Tuning a nanobody against a cupin-fold mannose-6-phosphate isomerase

The target, a cupin-superfamily mannose-6-phosphate isomerase from Pseudonocardia, or possibly one domain of it: MDELVRGHDDGDPERWDDAVGGTLTFRALFGRTLTATSDLTAGVAEFAPGEHLAAHWHHAAEIYLVTAGHGTVRLGDDLLDVRAGSTVFVPGGRVHGVRNTGVTPLSVFYVLAADDVADVAYHFTGDDHGPG

The starting binder, a nanobody of 121 residues: QVQLVESGGGLVQAGGSLRLSCAASGYTDSINAMGWFRQAPGKEREGVAAMVLKSGLRLYADSVKGRFTISRDKGKNTVYLQMDSLKPEDTATYYCAAYQYDSSRRLKKHWGQGTQVTVSS

Predicted structure:
């Protein structure tokens, strides 16, 4: 039984830096290699000013809680302003993305319906709708 | 280790202009963005403007859009804040900040010492 209580700033950072998918850093707090889980993985995604995760979809549903900063979340065709305290539900298959539009870092606690981020197939749309 | 040195603050009448500068030195290789914060007495420190150094993208708080302009010297880690149409509400200590990834890929914020801007009516 691994750690069941983690702080917001725990975890080892991993860099997502991809020409198609965007640029951000994330830290897993719970997942297959950290926690005895069968249903959920969670962590913190951090976006420096100007960074983003491009529009994409995956089958796993997802929850965001913005813990610091502000930005824009895409849900389908809608662009929604979010700030610290905002909570977002992303149904499985729904196109979504995140952009730091602020002058400070944007931090987003995420929960995915999967055992690990590595188990999630990400489908980047290039602004096209992708879900079948 | 990054060091930030601000200059250009002062006293100016409402409607006037000031230009702040901030030079970054030391280990600057992985600075993502540089920008400006301000803090008035009794208020929280707030972001004013930022520039993403790789792309040149400029970001502004709503309260300063159209009045303040962030810029940089090409090829240098020096940013400027041109402040036009100043109002008494802009009176604050202005801090330069840099966002830099450390060797563990964590985003760290570095602060300058601050420079006072006072706008008289």
């Amino acid at each position: 039984m691994d750690e069941l209580v983690r702080g917001h700033d725990d975890g080892d950072p991993e860099r997502w830096d991809d020409a198609v998918g965007g640029t951000l850093t994330f830290r897993a707090l719970f997942g297959r290699t950290l926690t005895a889980t069968s249903d959920l993985t969670a962590g913190v995604a951090e976006f420096a000013p100007g960074e983003h995760l491009a529009a994409h979809w995956h089958h796993a549903a997802e929850i965001y809680l913005v813990t610091a900063g502000h930005g824009t979340v895409r849900l389908g065709d809608d662009l929604l302003d979010v700030r610290a305290g905002s909570t977002v539900f992303v149904p499985g298959g729904r196109v979504h993305g995140v952009r730091n539009t602020g002058v400070t870092p944007l931090s987003v606690f995420y929960v995915l319906a999967a055992d690990d981020v590595a188990d999630v197939a990400y489908h980047f749309t290039g602004d096209d709708h992708g879900p079948g | 280790q990054v060091q930030l040195v601000e200059s250009g603050g002062g006293l100016v009448q409402a409607g006037g202009s000031l230009r702040l500068s901030c030079a970054a030195s030391g280990y600057t290789d992985s600075i993502n963005a540089m920008g400006w914060f301000r803090q008035a007495p009794g208020k929280e420190r707030e972001g004013v403007a930022a520039m993403v150094l790789k792309s040149g993208l400029r970001l502004y708080a709503d309260s300063v859009k159209g009045r303040f302009t962030i810029s940089r010297d090409k090829g240098k880690n020096t940013v400027y804040l041109q402040m036009d149409s100043l109002k008494p509400e802009d009176t604050a200590t202005y801090y330069c900040a840099a966002y830099q990834y450390d060797s563990s890929r964590r985003l760290k914020k570095h602060w300058g010492q601050g420079t006072q801007v006072t706008v008289s009516s």

The site combines a largely nonpolar patch of target loops, made of A48, P49, V103, T104 and P105, with charged strand residues such as R15, R27 and E51. The nanobody meets it with all three CDR loops and with F37 from its framework. Residues are numbered sequentially along each chain, without an antibody numbering scheme.

Every structure and every change in binding described here is predicted, not measured. Each step makes one or more replacements in the template, meaning the best design so far, and is judged against it.

Would A50M/L59F/S104K tighten or loosen the grip on the target? In CDR2, A50 rests on the target's V103 and L59 on its P49, while S104 in CDR3 only grazes its P13. The prediction is that they loosen it, so the template stays. The variant has no reliable modelled position on the target. All three side chains grow, so crowding is plausible, but none can be singled out.

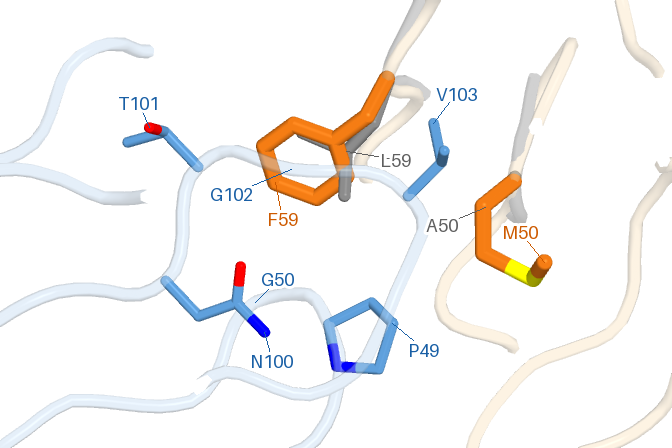
L59F and A50M near the target's P49 and V103, with old side chains in gray, new ones in orange and target residues in blue. Throughout, dashed lines are the polar contacts of just the one model drawn; some don't hold up in repeat predictions, and the text doesn't count them.

Does binding get worse or better with V52A/L59Y? Both sit in CDR2, where V52 brushes the target's P49 and G50, and L59 leans on that same proline. Worse, by prediction, and the pair is dropped. Again the complex is too uncertain to show contacts. An aromatic ring at 59 may fit less well than leucine, though the smaller side chain at 52 could also be responsible.

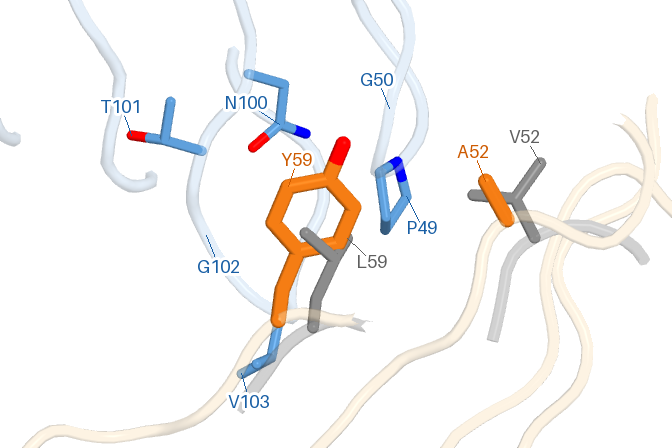
L59Y and V52A beside the target's P49, G50 and V103.

Would ordering Y101N give us a better binder? Y101, in CDR3, lies against the target's R15 and hydrogen bonds to both R15 and E51. No, a predicted worse binder, and tyrosine stays. No dependable pose emerges. Asparagine can form hydrogen bonds too, but it probably lacks the reach and surface to serve this part of the site.

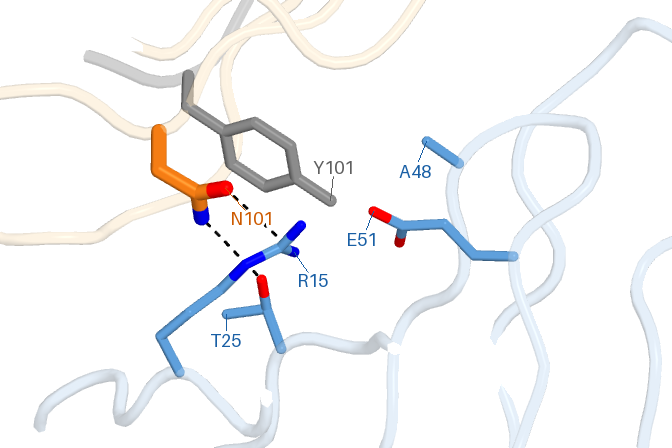
Y101N with the target's R15, T25 and E51.

Is binding lower or higher after R106I? This CDR3 arginine hydrogen bonds to the backbone of the target's D9 and G11 and rests on P13, although it also sits near the like-charged R27. Lower, the computation says, so the template is unchanged. The variant's placement is unresolved. An isoleucine side chain cannot donate hydrogen bonds, and losing them likely costs more than relieving the repulsion gains.

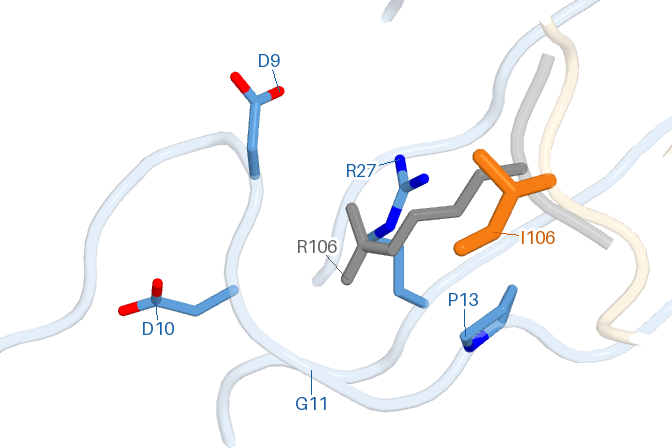
R106I with the target's D9, G11, P13 and R27.

Should we expect N32S/L107Y to improve, impair or maintain binding? N32 in CDR1 touches the target's A48, and L107 in CDR3 lies against A48 and P105. The pair is predicted to impair it and is set aside. There is no trustworthy complex to inspect. Tyrosine may be too bulky for the leucine's place, but this step cannot separate the two replacements.

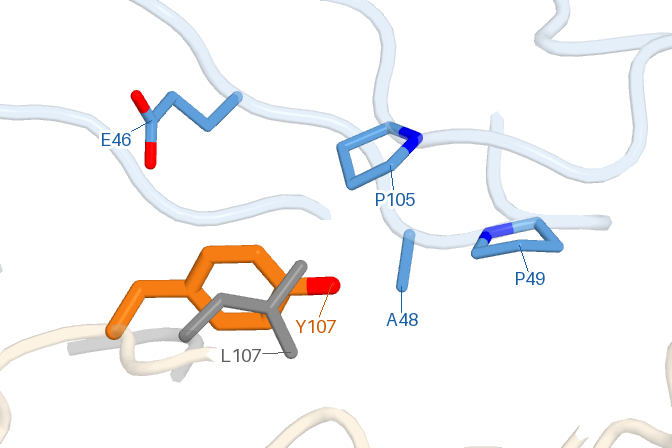
L107Y next to the target's A48 and P105.

Would Y99R/Y101R tighten or loosen the grip? Y99, in CDR3, contacts the target's P49 and P105 and hydrogen bonds to the backbone of its V103, while Y101 engages its R15 and E51. The modelled grip loosens greatly, and both tyrosines stay. The variant finds no convincing pose. A charge at 99 seems a poor partner for proline rings, although the share owed to each arginine is unknown.

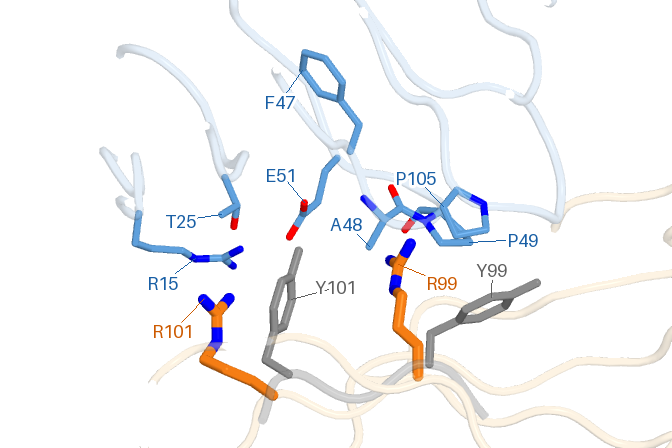
Y99R and Y101R, laid onto the earlier design's pose, with the target's R15, P49, E51 and P105.

Is N32L better or worse for binding? The binder's N32 sits against the target's A48, a small nonpolar residue. Worse, according to the prediction, so it is not kept. No firm pose is available to explain why. The target's charged R15 and E51 are also nearby, and leucine may be too greasy or too large for such company.

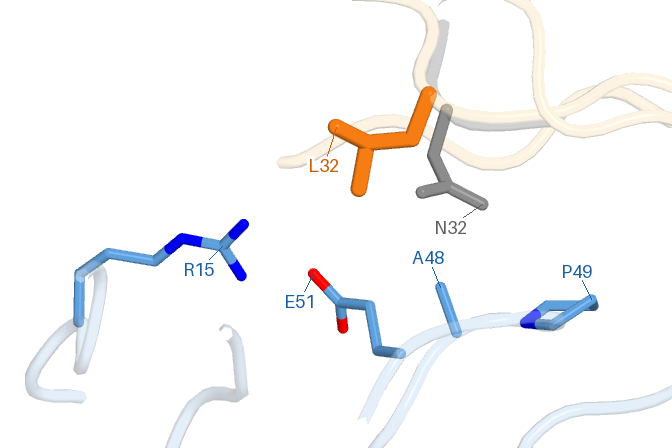
N32L among the target's R15, A48 and E51.

Would V52N/R105G/K108E be worth ordering? V52 makes only glancing contact with the target's P49 and G50. In CDR3, R105 skims the target's P13, E14, R15 and T25, and K108 has no lasting contact. Yes, this is predicted to be a far better binder, and it becomes the template.

N52 now hydrogen bonds to the backbone of the target's P49, G105 just brushes P13 and T25, and E108 still has no steady partner. Elsewhere, the binder's N32 gains a hydrogen bond to E51, A50 reaches P49 and L57 meets G50, while R106 comes off P13. The new backbone bond may anchor CDR2, and removing an arginine near the target's R15 may ease repulsion. The credit belongs to the three replacements together.

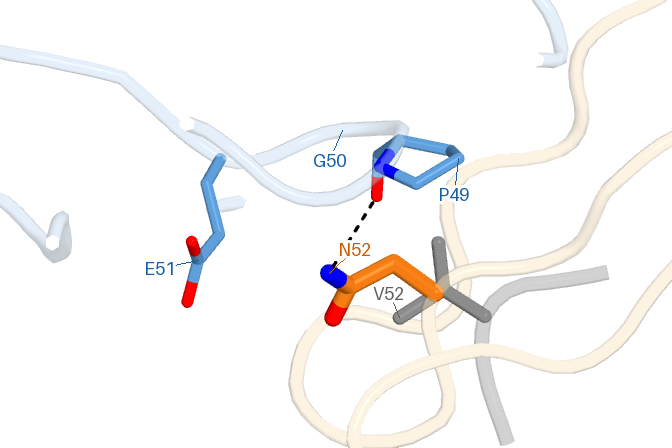
V52N beside the target's P49, G50 and E51.

Is binding lower or higher after A50P? In the new template, the binder's A50 nestles against the target's P49 and V103. Predicted binding is much lower, and alanine stays. Proline touches the same residues, so the contacts do not explain the drop. Its constrained backbone and missing amide hydrogen may disturb the nanobody's own structure at the base of CDR2.

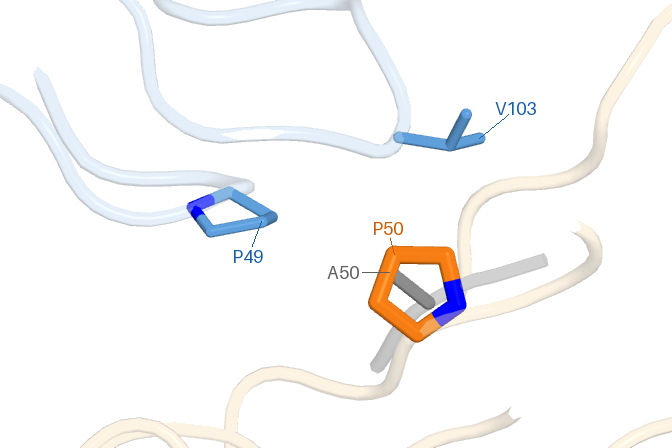
A50P against the target's P49 and V103.

Does L59W/Y101W/S104T improve, impair or maintain binding? The binder's L59 now touches the target's P49 and T101, Y101 still bonds to R15 and E51, and S104 lies at the fringe of P13. The set is expected to impair it severely and is discarded. The variant cannot be placed with any certainty. Either tryptophan could be too large, and every aromatic tried at 59 has been in a losing variant, though never on its own.

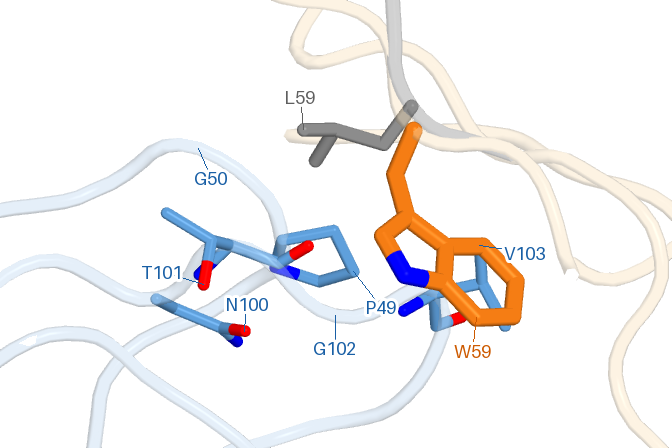
L59W, laid onto the earlier design's pose, near the target's P49, T101 and V103.

Would N32S alone tighten or loosen the grip? The binder's N32 now lies against the target's E51 and hydrogen bonds to it. It tightens the predicted grip, and the variant becomes the template.

Serine keeps the hydrogen bond with less bulk. The binder's N52 settles onto the target's G50 and Y101 onto T25 and E51, while L57 leaves G50 and L107 leaves P105. A smaller donor probably lets its neighbors sit closer. The earlier loss with N32S/L107Y may therefore have come from the tyrosine, although the template was different then.

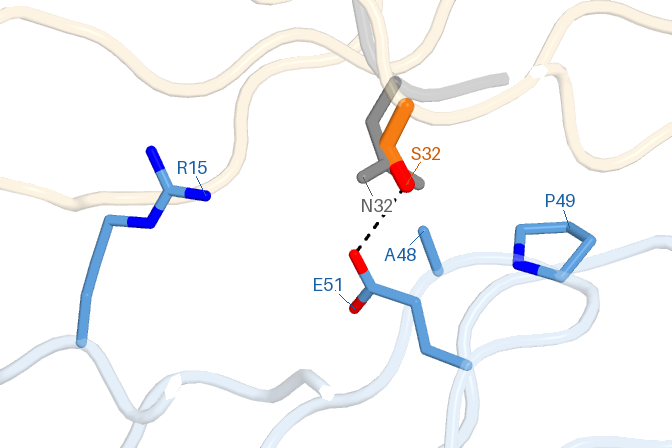
N32S with the target's R15, A48 and E51.

Does binding get worse or better with K54R/Y101R/L107M? K54 in CDR2 forms a salt bridge with the target's D17. Y101 lies across its R15, T25 and E51, bonding to the last, and L107 touches its A48. Most likely neither: predicted binding is about the same, and the template stays.

R54 keeps the salt bridge and adds a hydrogen bond to the target's T23, but comes close to the like-charged R15. R101 pairs with E51, touches L24, and bonds to T25 and the backbone of E46. M107 spreads over F47, A48 and P105, while the binder's R106 loses its bond to D9. Gains and losses may cancel. Arginine at 101 appears tolerable in this setting, which casts more suspicion on Y99R in the earlier double replacement.

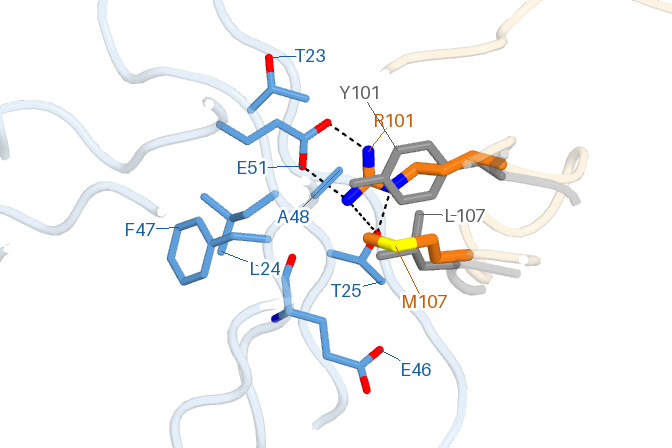
Y101R and L107M with the target's T25, E46, F47, A48 and E51.

Would ordering Y99W/K109T give us a better binder? The binder's Y99 sits against the target's P49 and P105, and K109 in CDR3 makes no consistent contact. Yes, a better one by prediction, and it takes over as the template. W99 meets the same prolines, and T109 lightly touches the target's P105. Prolines stack well on aromatic rings, so the broader tryptophan may cover them better, but the threonine could contribute too.

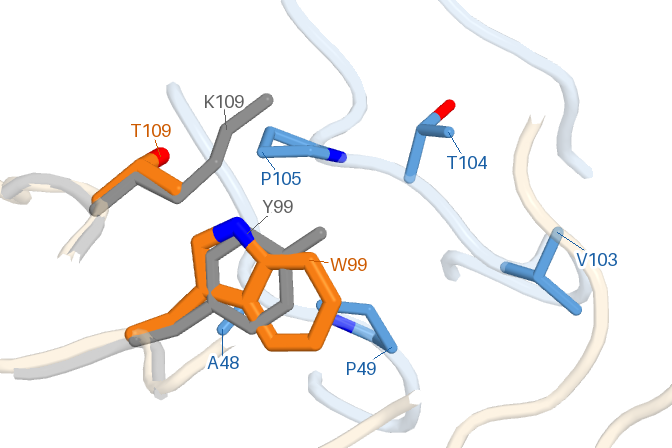
Y99W and K109T near the target's P49, V103 and P105.

Is binding lower or higher after S32D/L57N/Y101I? S32 hydrogen bonds to the target's E51, L57 in CDR2 rests on its P131, and Y101 spans its R15, T25 and E51. Lower, as computed, so none of these is carried forward.

D32 gains a salt bridge with the target's R15 but puts a negative charge beside E51. N57 only skirts the target's G50 and R99, I101 retains just the R15 contact, and the binder's G105 loses a backbone hydrogen bond to T25. Leaving E51 without these hydrogen-bond partners is a likely cost, though the replacements cannot be weighed separately.

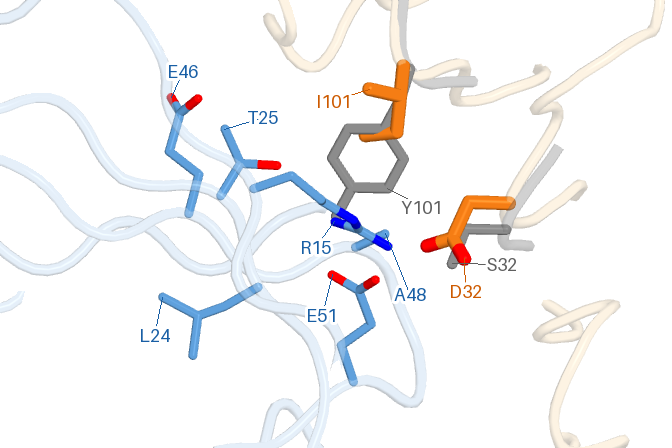
Y101I and S32D with the target's R15, T25 and E51.

Should N52H/R106T/L107I improve, impair or maintain binding? N52 bonds to the backbone of the target's P49 and touches G50. R106 bonds to the backbone of its D9 and G11 and is back against P13, and L107 sits on A48. The prediction is that they impair it greatly, and the template stands.

H52 keeps the G50 contact without the hydrogen bond, and T106 hardly reaches P13. I107 adds the target's F47, while the binder's Y101 slips off T25. Losing the bonds to the target's backbone at both 52 and 106 probably outweighs the extra packing.

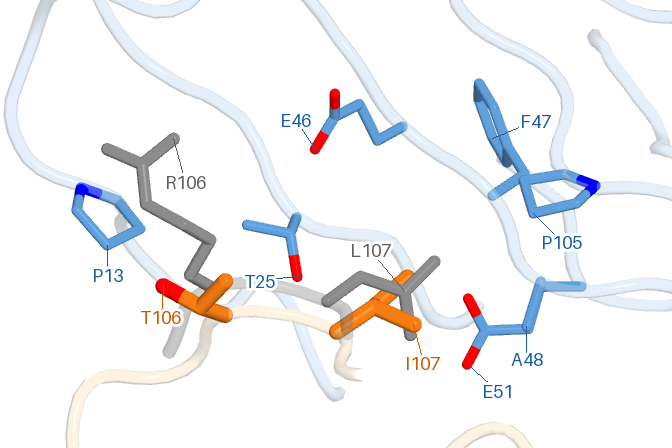
L107I and R106T with the target's P13, T25, F47 and A48.

The best design overall carries N32S/V52N/Y99W/R105G/K108E/K109T. It is predicted to bind far better than the start, and its interface is modelled with confidence: QVQLVESGGGLVQAGGSLRLSCAASGYTDSISAMGWFRQAPGKEREGVAAMNLKSGLRLYADSVKGRFTISRDKGKNTVYLQMDSLKPEDTATYYCAAWQYDSSGRLETHWGQGTQVTVSS

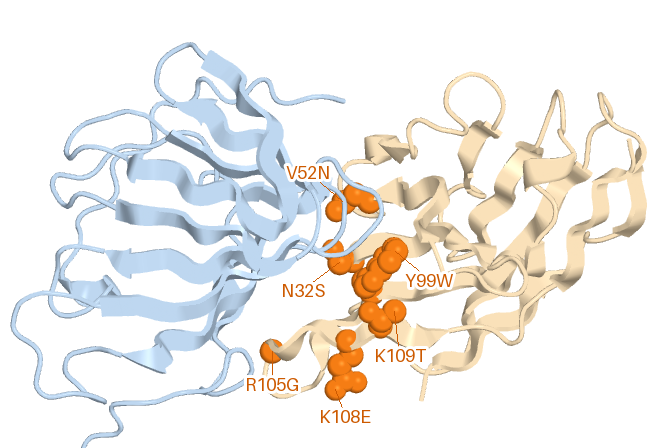
The whole final complex, with the target in pale blue, the binder in pale orange and side chains that differ from the start as orange spheres.

The predictions favor a close nonpolar fit around the target's P49. The binder supplies it with small alanines at 33 and 50, leucine at 59 and an aromatic at 99 that also covers the target's P105. Its F37, L57 and L107 extend that surface to the target's T104, P131 and A48.

Around this patch, they favor well-placed polar groups: a small donor at 32 and a long one at 101 for the target's E51, asparagine at 52 for the P49 backbone, a positive side chain at 54 for D17, and arginine at 106 for the D9 and G11 backbone. Glycine at 105, E108 and T109 belong to improved designs but were never tested alone.

They argue most directly against proline at 50, leucine at 32, asparagine at 101 and isoleucine at 106. Aromatics at 59 or 107, arginine at 99 and an acid at 32 also look best avoided, though that evidence comes only from combined replacements.